The nanobody began on a surface of phosphoribosyl-ATP pyrophosphatase formed by a short loop and the helices around it. Small residues lined one side of this patch, while aromatic and polar side chains occupied the other.

Target sequence: MKQSLAVKTFEDLFAELGERARTRPAGSATVAALDGGVHGLGKKILEEAGEVWLAAEHESDDALAGEISQLLYWTQVLMTARGLSLDDVYRKL

Starting nanobody: QVQLQESGGGVVGPGGSLRLACAFSGRTSDIKSMAWFRQTPGEERDFVAAIFFSIGKTSYGDFVEGRFTITRDNAKNTVNLQMNFLKPEDTADYYCAAIRGFDVVGGADYWGQGTQVTVSS

Both chains are numbered sequentially. All structures and binding outcomes came from computational prediction, and none was measured.

Initially, the binder's framework F47 rested on target A26 and G27, its CDR2 loop covered the alanine-rich stretch beside them, and its CDR3 loop reached target R20, Q70 and Y73. Each variant was built on the running best and compared with it.

## Variant 1: K32H and D103S

In CDR1, K32 only grazed target Q70, while D103 in CDR3 shared a backbone hydrogen bond with target R20. The mutations reduced predicted binding. No reliable pose emerged, leaving the cause unclear.

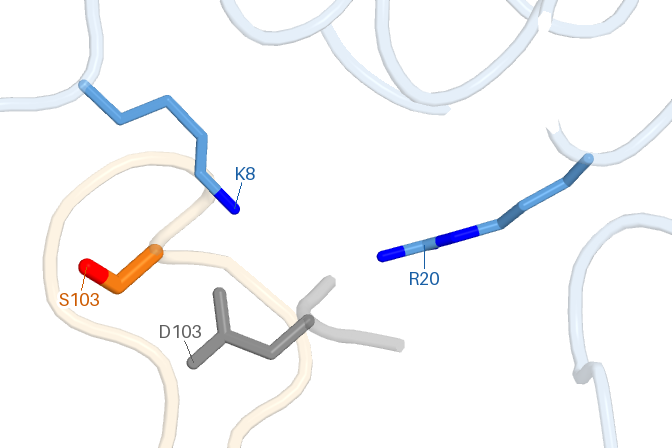
D103S near target K8 and R20, overlaid on the earlier pose, with the old side chain gray, the new one orange and target residues blue. Only one of the repeated predictions is pictured each time, with dashes for its possible hydrogen bonds; only those that persist from model to model count as bonds in the text.

## Variant 2: K32P, F52H and I55N

Alongside the peripheral K32, this variant changed two CDR2 residues: F52, which covered target G27, S28, A29 and A32, and I55, which touched target A32, A33 and W74. Predicted binding was reduced. The pose was uncertain, but polar replacements may have suited this largely nonpolar patch poorly.

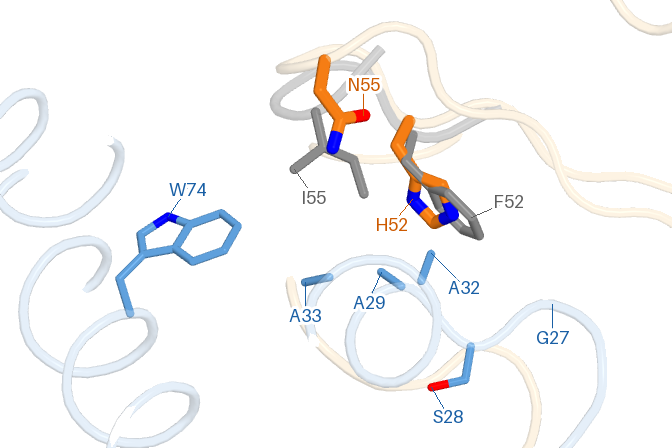
F52H and I55N on the earlier pose, near target A29, A32 and W74.

## Variant 3: I55V and S59L

I55 lay against the target's alanines and W74, and S59 in CDR2 hydrogen-bonded to the target's G27 backbone. Together the mutations lowered predicted binding, and the binder could not be placed confidently. Valine's shorter reach or the missing serine hydroxyl could have contributed.

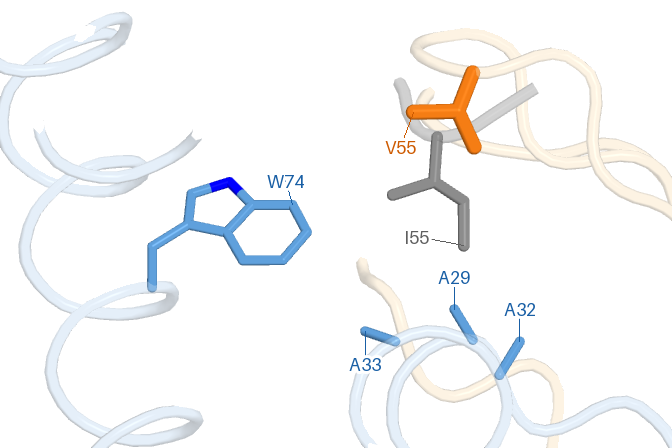
I55V on the earlier pose, near target A32, A33 and W74.

## Variant 4: F52M, S59G and F102Y

F52 and S59 both met the target loop, while F102 in CDR3 rested against target S69, Q70 and Y73. Predicted binding fell. With three contacts altered and no dependable pose, no single mutation could be blamed.

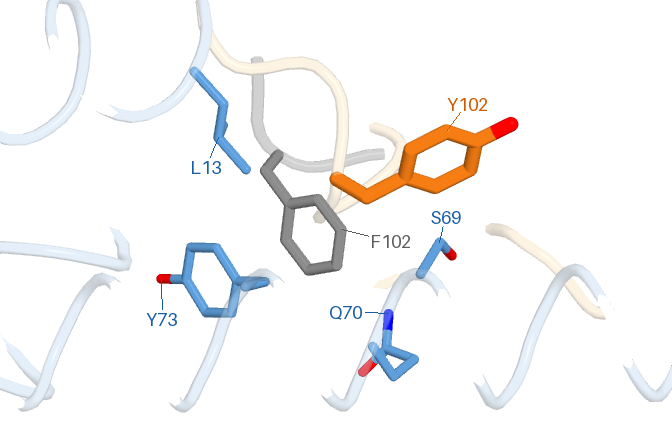
F102Y on the earlier pose, near target S69, Q70 and Y73.

## Variant 5: F52Q and F102L

The same two phenylalanines, one over target A29 and A32 and the other against target Y73, were replaced by nonaromatic residues. The result was reduced predicted binding and an unsettled pose. Losing both rings may have removed too much packing.

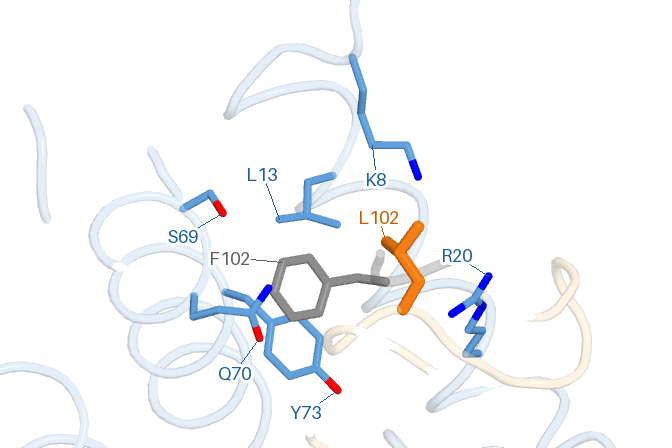
F102L with target S69, Q70 and Y73.

## Variant 6: K57R and V104F

K57 in CDR2 brushed target A32, and V104 in CDR3 brushed target R20. Predicted binding improved, and this variant became the running best.

R57 hydrogen-bonded to the target's A32 backbone and lay against A32, D35 and G36. Backbone-to-backbone bonds joined F104 to target G27 and F102 to target A29, while I55 reached target K44. Arginine's broad, donor-rich tip plausibly suited the exposed backbone, although the two mutations were not tested separately.

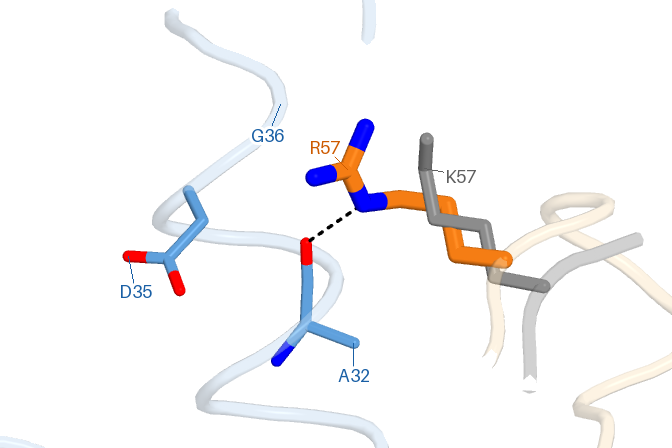
K57R with target A32, D35 and G36.

## Variant 7: R57Y and D109E

R57 held the target's A32 backbone, whereas D109 in CDR3 had no persistent partner. This pair reduced predicted binding. No trustworthy pose remained, and the loss of the arginine's contacts was the likelier cause.

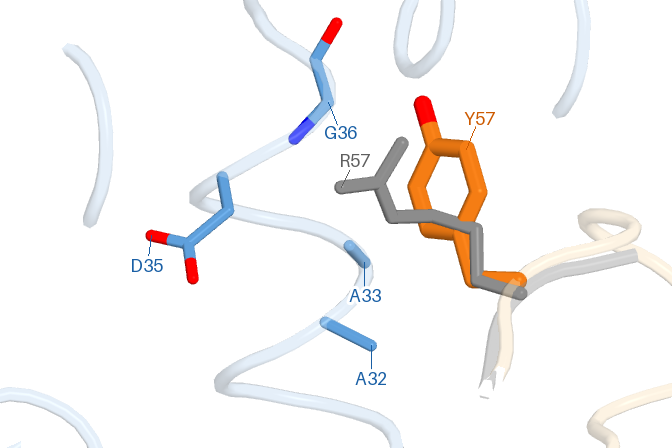
R57Y with target A32, D35 and G36.

## Variant 8: F52T and R57Y

F52 and R57 both touched target A32, from its G27 and G36 sides respectively. Predicted binding was greatly reduced, again without a clear pose. The drop exceeded that of the previous R57Y variant, suggesting an added cost from shrinking F52.

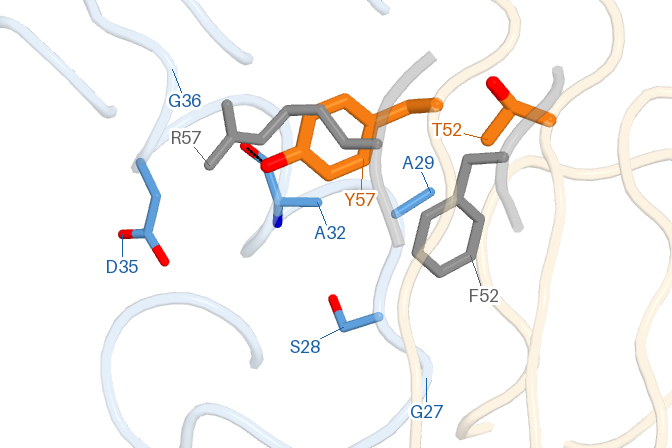
R57Y and F52T with target G27, A29, A32 and D35.

## Variant 9: R57S and G106Y

R57 spanned target A32 to G36, and G106 in CDR3 made a backbone-to-backbone bond with target M1. Predicted binding declined, and the placement was unresolved. Serine was probably too short to stand in for arginine, though tyrosine may also have constrained CDR3.

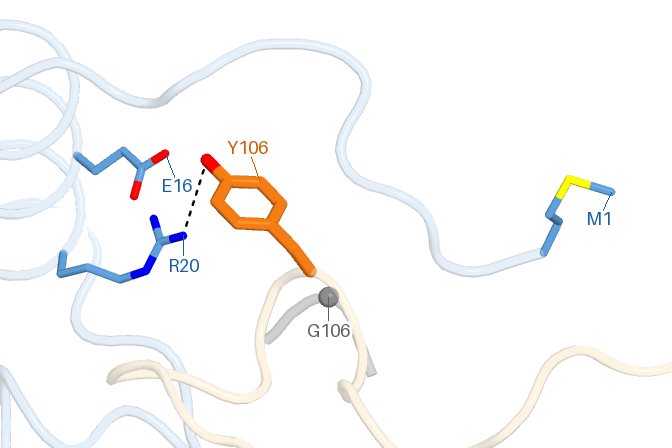
G106Y with target M1, E16 and R20.

## Variant 10: S54D, G101R and A108Y

S54 in CDR2 lightly touched target K44 and W74, while G101 and A108 in CDR3 made no lasting contact. These mutations improved predicted binding, and all were carried forward.

The pose shifted. D54 formed a salt bridge with target K44, albeit near the like charges of E47 and E48. R101 paired with target E67, Y108 hydrogen-bonded to the target's G27 backbone, and F104 gained packing against target Y73. Binder F52 and S59 lost their contacts with G27, and R57 its packing on A32. The new polar contacts apparently outweighed these losses.

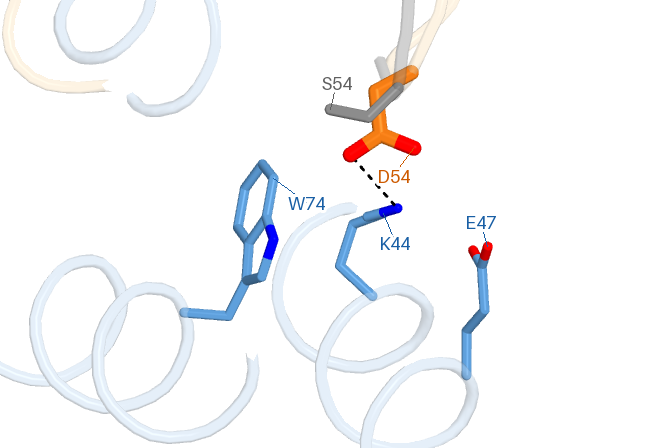
S54D with target K44, E47 and W74.

## Variant 11: R57K and R101G

Both arginines, bonded respectively to target A32 and E67, reverted to their starting identities. Predicted binding was reduced. K57 merely skimmed A32 and G101 had no steady partner. New packing by F52 on target G27 and F104 on target R20 seemingly could not compensate, supporting the value of at least one arginine.

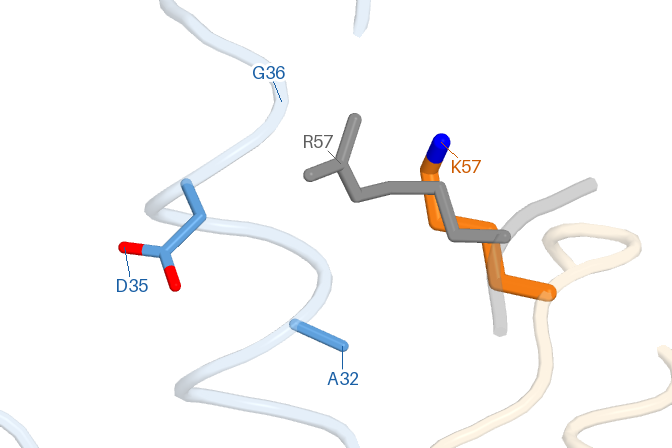
R57K with target A32, D35 and G36.

## Variant 12: F52H and G106R

F52 now covered target S28, A29 and A32, and G106 sat at the edge of target R20. The changes lowered predicted binding. H52 kept the alanines but lost S28, and R106 found no stable partner, although F104 reached target E16. The smaller, more polar ring may have covered the patch less well.

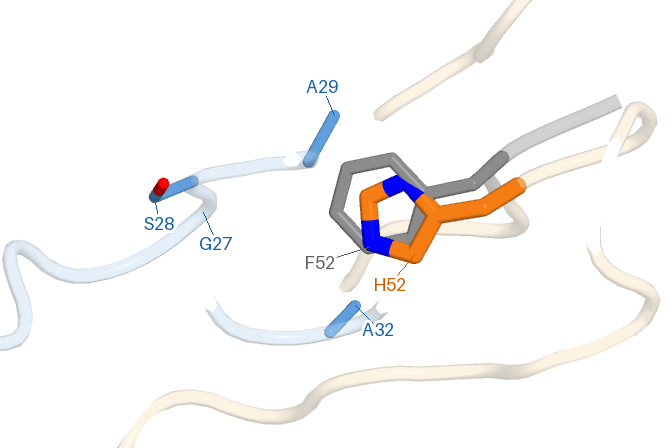
F52H with target S28, A29 and A32.

## Variant 13: F102D and V105S

By this stage F102 packed only against target Q70, and its CDR3 neighbor V105 shared a backbone hydrogen bond with target R20. Predicted binding improved greatly, giving a new running best.

D102 scarcely touched Q70, and S105 kept the R20 bond. The gains appeared at R101, which added a salt bridge to target E48 and packing against Q70. The benefit may thus have been indirect, with smaller, polar neighbors letting the arginine settle.

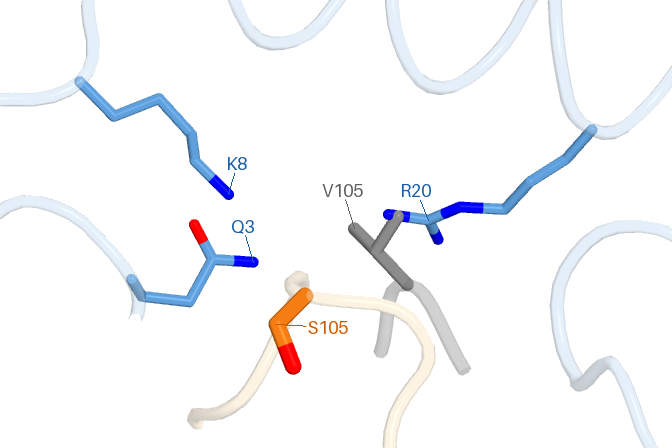
V105S near target Q3, K8 and R20, with the old binder overlaid on the new pose.

## Variant 14: R101T and S105K

R101 bridged target E48 and E67 and engaged Q70, while S105 bonded to target R20. A large reduction in predicted binding followed. T101 made no sustained contact, and K105 only grazed the positively charged K8 and R20 of the target. D102 gained contacts with target Y73 and W74 but lay close to E48. The lost salt bridges and the like-charge encounters probably both mattered.

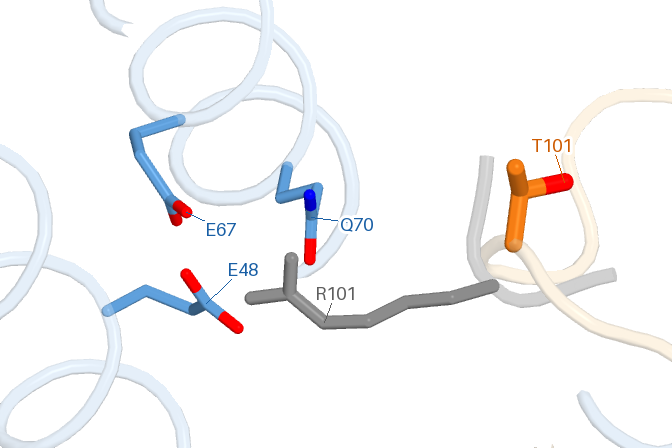
R101T with target E48, E67 and Q70.

## Variant 15: F104I and S105D

F104 lay against target S69, Q70 and Y73, and both residues had backbone bonds with target R20. Predicted binding dropped sharply. I104 kept S69, Y73 and R20 and added a bond to target K8, but both it and R101 lost their packing on Q70. D105 traded its R20 bond for a salt bridge with K8, which apparently could not offset these losses.

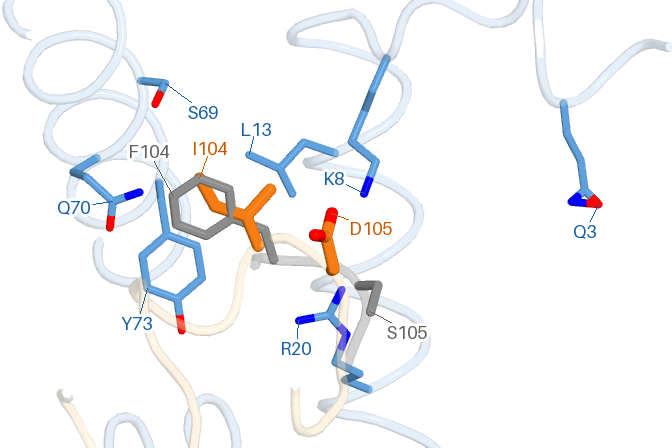
F104I and S105D with target K8, R20, Q70 and Y73.

## Variant 16: R57S and R101E

R57 gripped the target's A32 backbone, and R101 paired with target E48 and E67. Predicted binding was much reduced, with no credible pose. A glutamate at binder position 101 would be expected to repel the target's acidic pair, compounding the loss of R57.

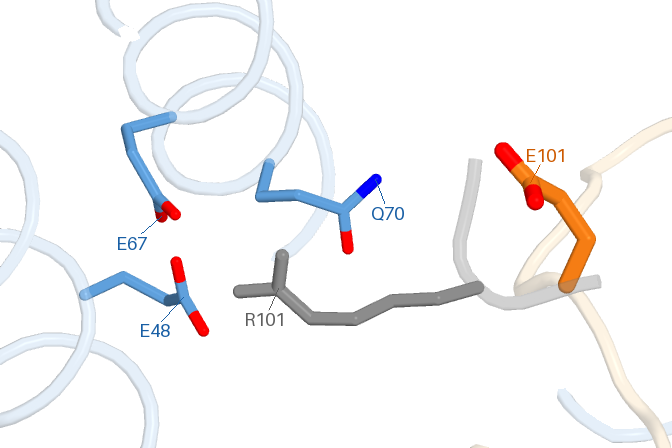
R101E with target E48, E67 and Q70.

## Variant 17: I55S, R57D and D102G

I55 contacted target A32, A33, K44 and W74, R57 lay along target A32, D35 and G36, and D102 just reached target Q70. The combination greatly reduced predicted binding. The pose was undetermined, but serine would offer little hydrophobic packing and aspartate could repel target D35.

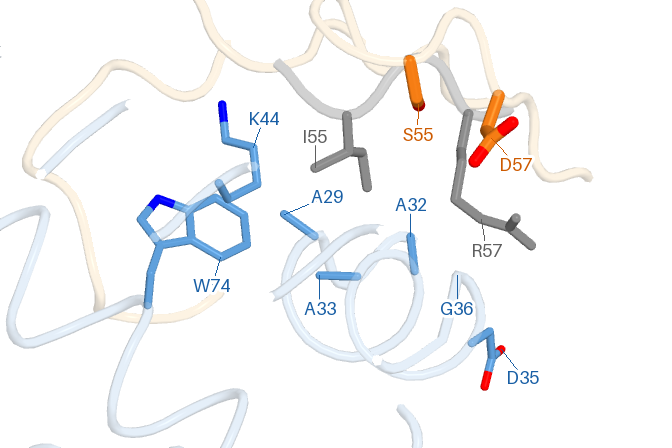
I55S and R57D with target A32, D35, K44 and W74.

## The resulting design

Variant 13 was the best overall, combining S54D, K57R, G101R, F102D, V104F, V105S and A108Y. Its interface was modelled with confidence, and its predicted binding was greatly improved over the start.

Final nanobody: QVQLQESGGGVVGPGGSLRLACAFSGRTSDIKSMAWFRQTPGEERDFVAAIFFDIGRTSYGDFVEGRFTITRDNAKNTVNLQMNFLKPEDTADYYCAAIRRDDFSGGYDYWGQGTQVTVSS

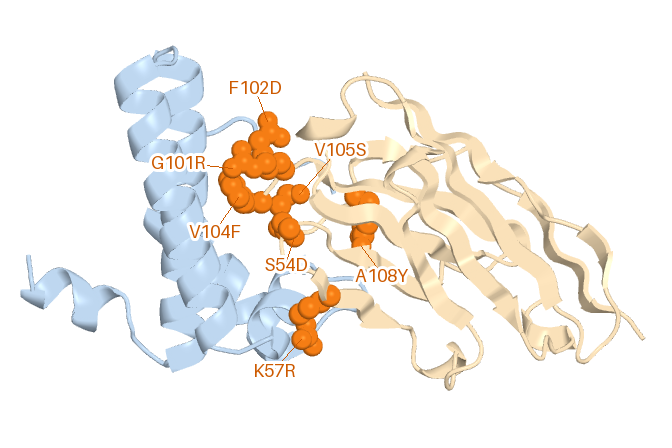
The final complex, with the target pale blue, the binder pale orange and mutated side chains as orange spheres.

The predictions favored a hydrophobic core flanked by arginines. Binder F47, F52 and I55 supplied aromatic or branched side chains to the target's A26–A33 stretch and W74, while F104 laid a ring against target S69, Q70 and Y73. Arginine at binder position 57 suited the target's A32 backbone, and at 101 it matched target E48 and E67. Y108 bonded to target G27, and small polar residues at 102 and 105 accompanied the fullest engagement of R101.

The predictions disfavored variants that shrank the core residues or made them more polar, replaced either arginine, charged position 105 or put bulk at 106. Because mutations always came in groups, these preferences remained inferences about individual positions.